Reshaping a nanobody against a bacterial DUF6922 protein

The target was a bacterial DUF6922 domain-containing protein: MSNRKVPLPELLRPLFWDTDFDHLRIPDHKQYIIERVLEYGDDEAVRWLWHTFGPSAIADVVRRSRAISPNTANLWALVLSIPREDIRCFSRHFRTTSKSF

The starting nanobody, numbered sequentially like the target, was: QVQLQESGGGLVQAGGSLRLSCAASGHLGYIIVMGWFRQAPGKEREFVGAIRLSKGPRSYADSVKDRFTISRDNAKNTVYLEMNNLKPEDTAVYYCAAIEIYEGGGGQLILVVYWGQGTQVTVSS

Modelled complex:
Amino acid sequence: MSNRKVPLPELLRPLFWDTDFDHLRIPDHKQYIIERVLEYGDDEAVRWLWHTFGPSAIADVVRRSRAISPNTANLWALVLSIPREDIRCFSRHFRTTSKSF
Amino acid sequence: QVQLQESGGGLVQAGGSLRLSCAASGHLGYIIVMGWFRQAPGKEREFVGAIRLSKGPRSYADSVKDRFTISRDNAKNTVYLEMNNLKPEDTAVYYCAAIEIYEGGGGQLILVVYWGQGTQVTVSS
């Protein structure tokens, strides 16, 4: 499975309006695909995402992503039982500034 | 199957309050989250807020978080959206949603989303 490059199903095409959809592959673009489906996907896209990657991989993206909106992070943190303090997008405004950049 | 029935929508003046209800029926044993989305004319459906049903936290969109509150009754089959200090931009069709997660025959976790038919909220200025 990990050696194979799998194209995306056509149901996802509308979610990738600003890129070359036909060249997206699993696993190469995993984080990007997860981020886009969480942000813009309908029920069918989300069901596909869940089946394809599973909750653990989705949760890792929710924790670390800088690209999903706070709204999306709020929803998926609740669904996946992710503590708010583990989500990078919520803690960016508390980033400490070092005196010696 | 799960059926969701929204009620409580209507016309309200800016600054006013409204309470939406979502009654769930059918096979509810695997529902983990219930919540609300809304869709204004010509816009994409957006998350409003949700609650995790088994002693879980609530979560809200930033635009509503100090004005809207989600609660549920003790029967655990109905959730509410209390909307306060309503603004014209809150005008939308409000949809109840339920998220079900269960273990399938091969041990795989399966996610299903159910939707209500929607209730109209109109906030006049």

Every structure and effect here came from comparing computer predictions, and none was measured.

Our first candidate was R52Y+R58L+L111I. In the binder's CDR2, R52 hydrogen-bonded to the target's S81 and the backbone of L78 and V79, while R58 grazed L78. In CDR3, L111 lay against the target's W50 and W76. These substitutions were expected to lower affinity sharply relative to the starting design, our reference. No reliable complex emerged, and we could not single out a cause.

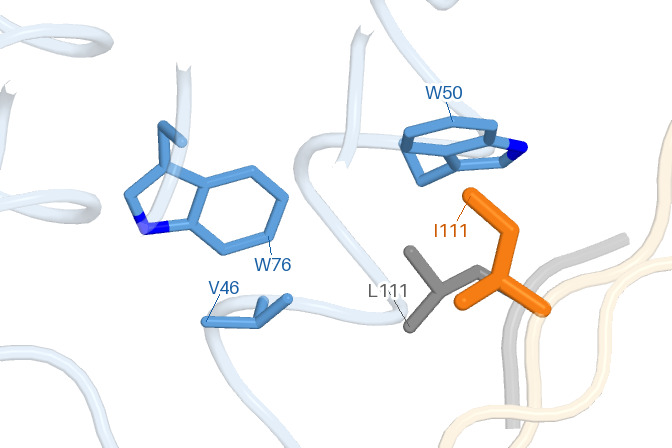
L111I overlaid on the earlier pose, with the old side chain gray, the new one orange, and target V46, W50 and W76 blue. Throughout, dashed lines are the polar contacts of just the one model drawn; a bond that most other predictions lack is treated as absent in the text.

Next came V33A+R58H+I101L. The binder's V33, in CDR1, rested on target L78 and V79, R58 skimmed L78, and I101, in CDR3, met W50. The change badly hurt predicted binding and left the pose uncertain. Alanine may have left a gap, though either companion could have been responsible.

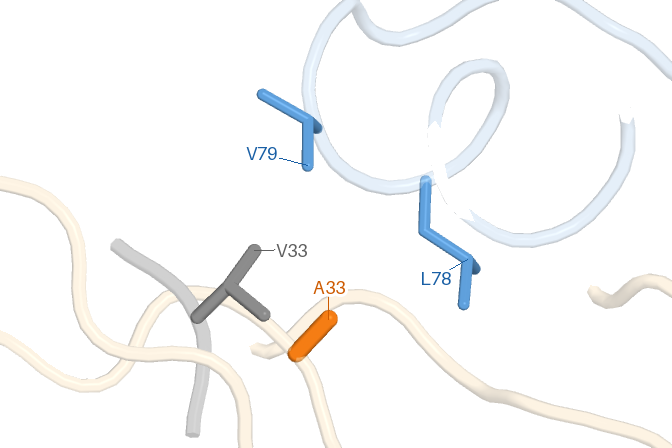
V33A beside target L78 and V79.

L111D changed only the binder leucine that touched target W50 and W76. For this variant, predicted affinity fell steeply, with no dependable pose. Burying a carboxylate against tryptophans means stripping away its water for little return, which probably explained the loss.

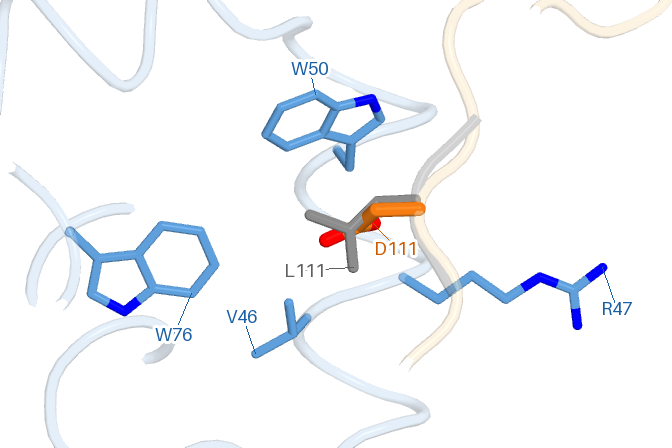
L111D overlaid on the earlier pose, near target V46, R47, W50 and W76.

Consider R52Y alone, replacing the binder arginine that bonded to target L78, V79 and S81. Predicted affinity was greatly lowered, and the binder could not be placed with confidence. A rigid, bulky ring may have fitted poorly at this helix end. This substitution would have sufficed to explain the first candidate's result.

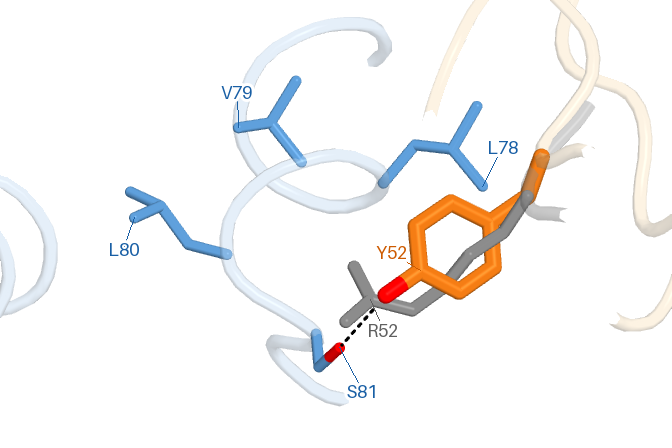
R52Y beside target L78, V79 and S81.

We then had P57I+L109I+L111P. The binder's P57, in CDR2, leaned on target L78, the backbone of L109 bonded to W50, and L111 touched W50 and W76. The set fell far short of the reference in predicted binding and gave no trustworthy pose. Proline restricts the backbone, so removing one and adding another could have distorted both loops.

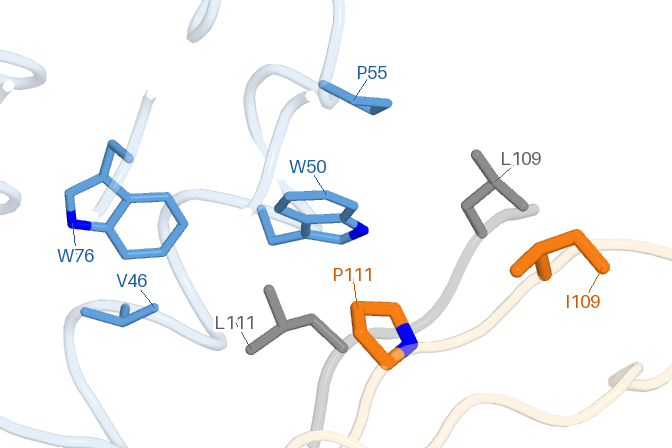
L111P and L109I overlaid on the earlier pose, near target V46, W50, P55 and W76.

V33M lengthened the binder side chain sitting on target L78 and V79. It was expected to lower affinity drastically, and no convincing complex formed. Methionine is hydrophobic too, so the likelier problem was shape, with a long chain occupying a space suited to compact valine.

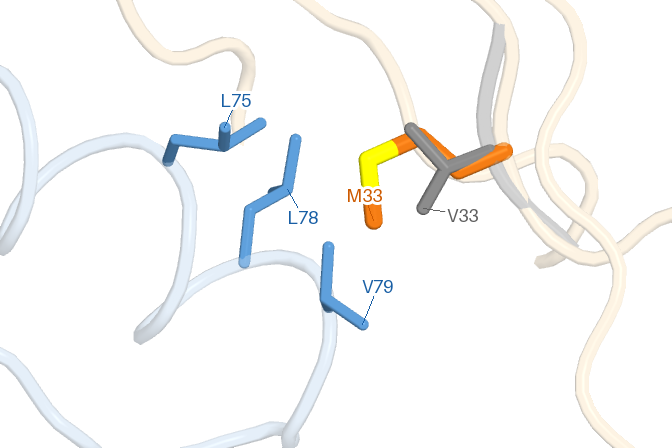
V33M overlaid on the earlier pose, near target L75, L78 and V79.

In P57T+L111G+V113I, the binder's P57 had contacted target L78, L111 the two tryptophans, and V113, also in CDR3, D43. The change hurt predicted binding severely, leaving the arrangement unresolved. Glycine offers no side chain to cover the tryptophans, a plausible cause that this combination could not isolate.

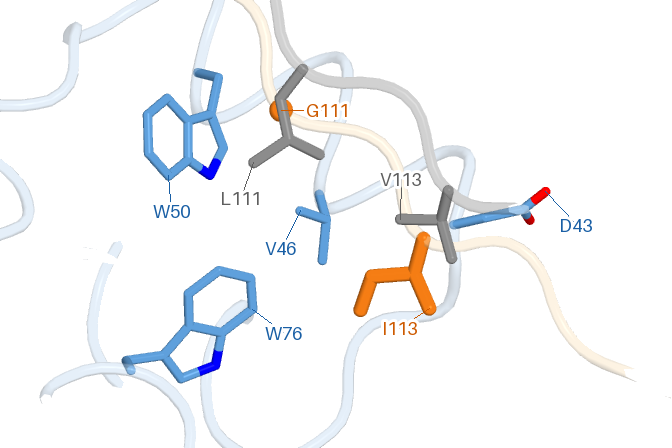
L111G and V113I near target D43, V46, W50 and W76.

P57L+Q108L+L111M replaced the binder's proline on target L78, its CDR3 glutamine hydrogen-bonded to H51, and its leucine on W50 and W76. Predicted affinity fell. L57 still met L78, and M111 kept the tryptophans while reaching V46, but L108 had no stable contact. Losing the glutamine's bond may have outweighed the added packing.

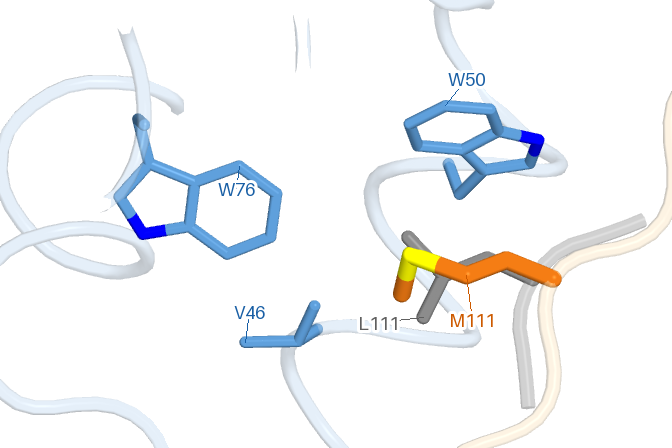
L111M against target V46, W50 and W76.

Now consider I110S, at a CDR3 position that only brushed target W50. Predicted affinity was raised, and this candidate became the reference. Serine touched W50 just as lightly, and the binder's L109 lost its backbone bond to that residue, so the contacts did not explain the gain. Perhaps the loop settled more easily without a bulky, little-used side chain.

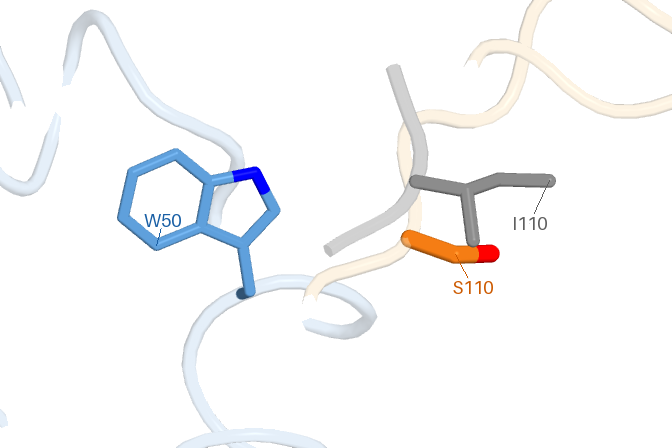
I110S near target W50.

On that background came I32T+R52K+S59L. The binder's I32, in CDR1, grazed target V79, and R52 bonded to L78, V79 and S81. S59, in CDR2, bonded to the backbone of N74 and touched L78. The set greatly underperformed the reference in predicted binding, with no credible pose. Leucine cannot supply serine's side-chain hydrogen bond, which was one possible cause.

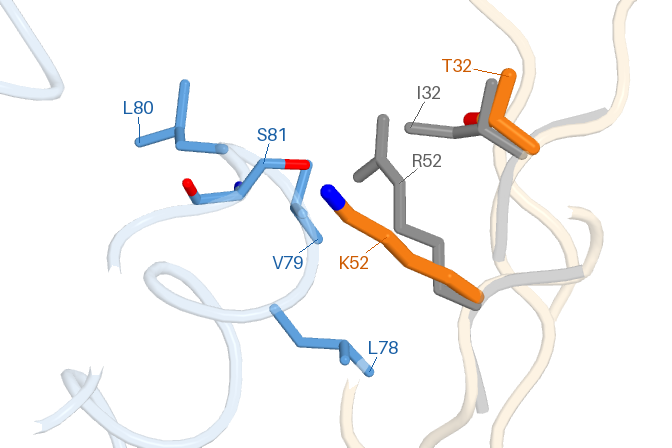
R52K and I32T overlaid on the earlier pose, near target L78, V79 and S81.

R52N shortened the binder residue that reached target L78, V79 and S81. It was expected to lower affinity substantially. Asparagine still packed on L78 and bonded to its backbone, but lost the bonds to V79 and S81. New packing, of binder I32 and I99 on target V79 and binder S59 on N74, did not compensate. Arginine's reach apparently mattered in this background.

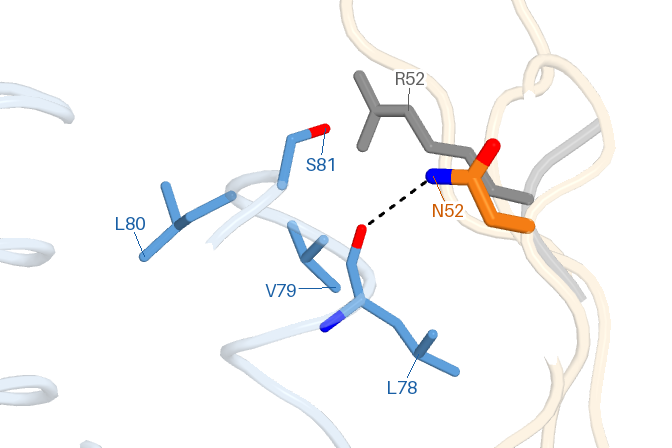
R52N beside target L78, V79 and S81.

R52Y+Q108F+V113L altered that same arginine, along with binder Q108, now resting on target H51, and V113, now just skimming D43. The change hurt predicted binding heavily and yielded no reliable complex. Tyrosine at 52 had already done this alone, so we learned little about its companions.

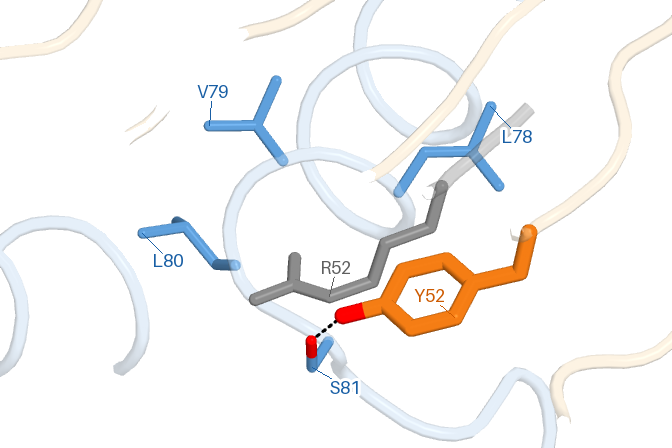
R52Y near target L78, V79 and S81.

S110G removed the binder's small side chain at the edge of target W50. Predicted affinity stayed about level, and we kept serine. Glycine made the same faint contact, suggesting that the earlier gain owed more to removing isoleucine than to adding a hydroxyl.

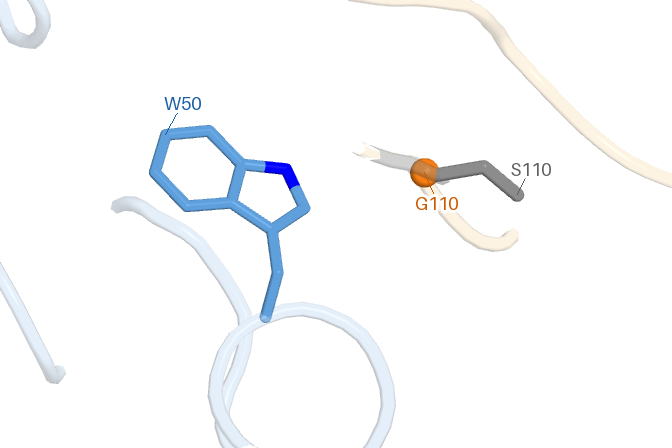
S110G near target W50.

Take I32L+I101V+V112I. The binder's I32 lightly touched target V79, I101 lay on W50, and V112, in CDR3, grazed R47. Predicted affinity was raised, making this the new reference. L32 now packed on V79, V101 kept W50, and I112 remained peripheral, while the backbone of binder L109 gained a bond to target H51. These conservative substitutions probably refined the fit, though none could be credited separately.

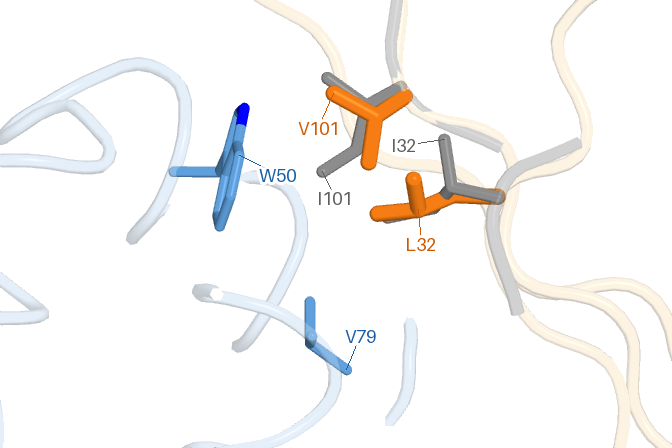
I101V and I32L beside target W50 and V79.

Then came K55S+L111I+V113F. The binder's K55, in CDR2, had no lasting target contact, L111 now covered target V46, W50 and W76, and V113 brushed D43. The set outperformed the reference in predicted binding and replaced it. S55 stayed clear of the target, I111 kept leucine's partners, and F113 packed on D43 and W76, although binder L109 lost its bond to H51. The ring's greater reach was a plausible, unisolated explanation. L111I, also present in the first candidate, was evidently acceptable here.

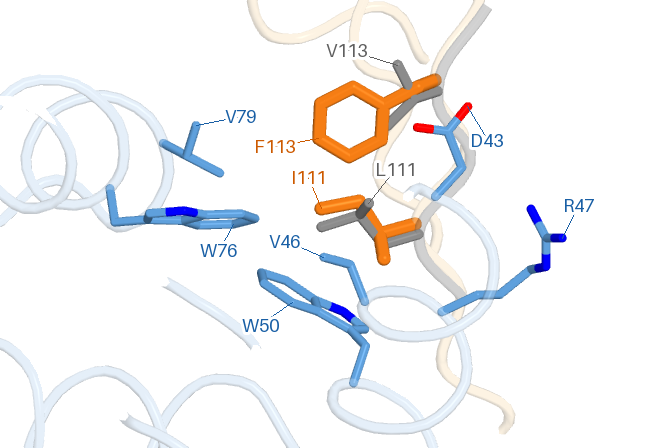
L111I and V113F near target D43, V46, W50 and W76.

R52K+P57F+S59N lay entirely in CDR2. By now the binder's R52 bonded to and packed on target L78 alone, P57 only grazed L78, and S59 touched L78 and bonded to the N74 backbone. These substitutions were expected to lower affinity sharply. K52 stayed on L78 but traded its backbone bond for one to S81, F57 remained marginal, and N59 kept serine's contacts and added packing on N74. Such modest shifts did not readily explain so large a loss.

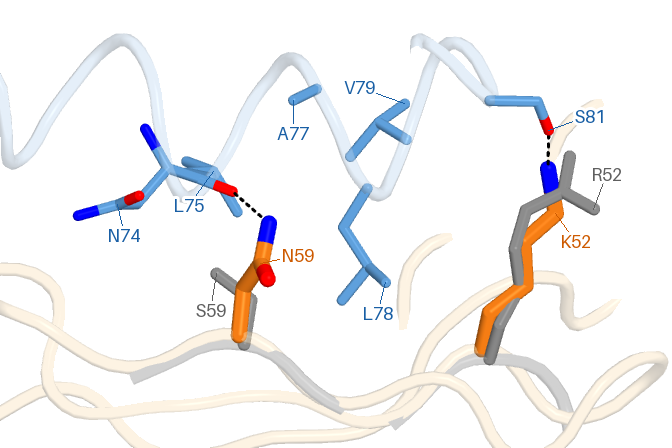
R52K and S59N near target N74, L78 and S81.

R52H+L109Y+I111V changed the binder's arginine on target L78, its leucine now on P55, and its isoleucine on V46, W50 and W76. The change was roughly neutral for predicted binding and was not kept. H52 touched L78 without the hydrogen bond, V111 retained only W50, and binder L32 and V101 lost their packing on V79 and W50. Y109, however, spread across target W50, G54 and P55, perhaps offsetting those losses.

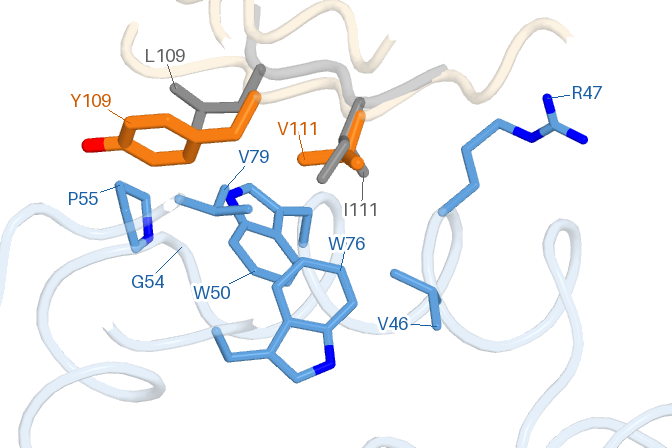
I111V and L109Y near target V46, W50, G54, P55 and W76.

In R58L+V101L+F113K, the binder's R58 had skimmed target L78, V101 had rested on W50, and F113 on D43 and W76. Predicted affinity fell steeply, with no dependable pose. Lysine might have paired with D43, but it also brought charge toward W76 in place of a ring. Both companions had appeared in other poorly ranked sets, so the cause stayed open.

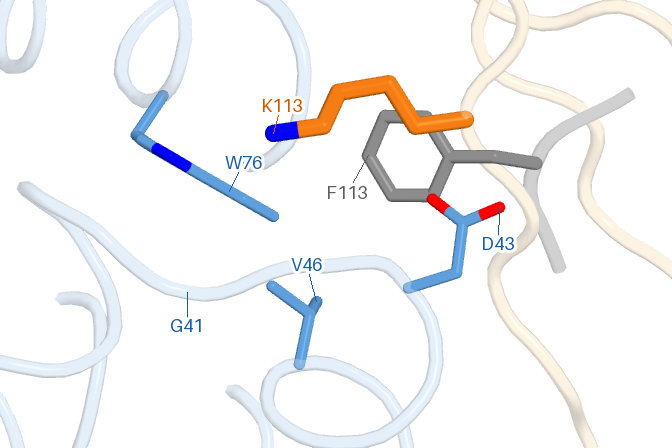
F113K near target D43, V46 and W76.

Consider R52N again, now replacing a binder arginine whose only steady partner was target L78. Predicted affinity was neither appreciably raised nor lowered, and the reference stood. Asparagine preserved the packing and backbone bond at L78, though binder L32 slipped off V79. The substitution that had been so costly earlier was tolerated, probably because arginine's bonds to V79 and S81 were no longer there to lose.

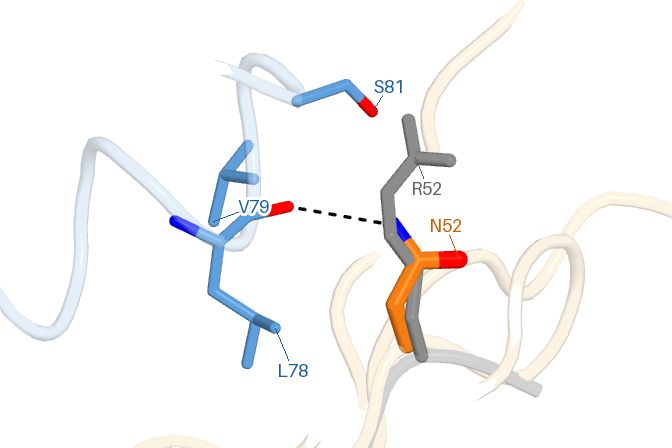
R52N near target L78, V79 and S81.

The best design overall carried I32L+K55S+I101V+I110S+L111I+V112I+V113F. It had a confidently modelled interface and far better predicted binding than the start. Its sequence was: QVQLQESGGGLVQAGGSLRLSCAASGHLGYILVMGWFRQAPGKEREFVGAIRLSSGPRSYADSVKDRFTISRDNAKNTVYLEMNNLKPEDTAVYYCAAIEVYEGGGGQLSIIFYWGQGTQVTVSS

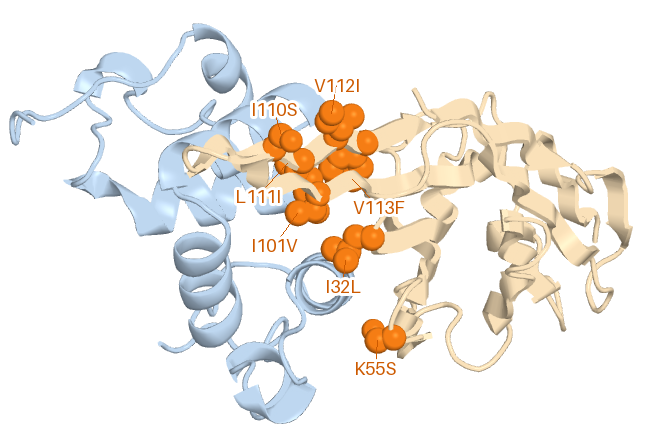
The final complex, with the target pale blue, the binder pale orange, and side chains differing from the start as orange spheres.

So what did this target want? The predictions favored hydrophobic cover for its helical surface. Over target V46, W50 and W76, that meant leucine or isoleucine at binder 111, flanked in the best design by V101 on W50, L109 on P55, and F113 on D43 and W76. Binder 110 did better small, as serine or glycine. Over target L78 and V79, the predictions favored compact valine at binder 33, with L32 alongside.

Hydrogen bonds completed the modelled interface. Binder 52 suited a donor to the target's L78 backbone, with arginine the safest choice, and S59 bonded to the N74 backbone. The framework, never varied, also took part: binder F37 and F47 covered target L75, F47 bonded to N71, Y60 and D62 bonded to N74, and W115 bonded to D43.

The predictions argued against aspartate at binder 111, methionine at 33 and tyrosine at 52, each very costly alone. Less certainly, since they came only in combinations, they disfavored proline or glycine at 111, lysine at 52 or 113, leucine at 101, and replacing P57 or S59. They also cautioned against assuming that a substitution's effect would carry over once the rest of the interface had changed.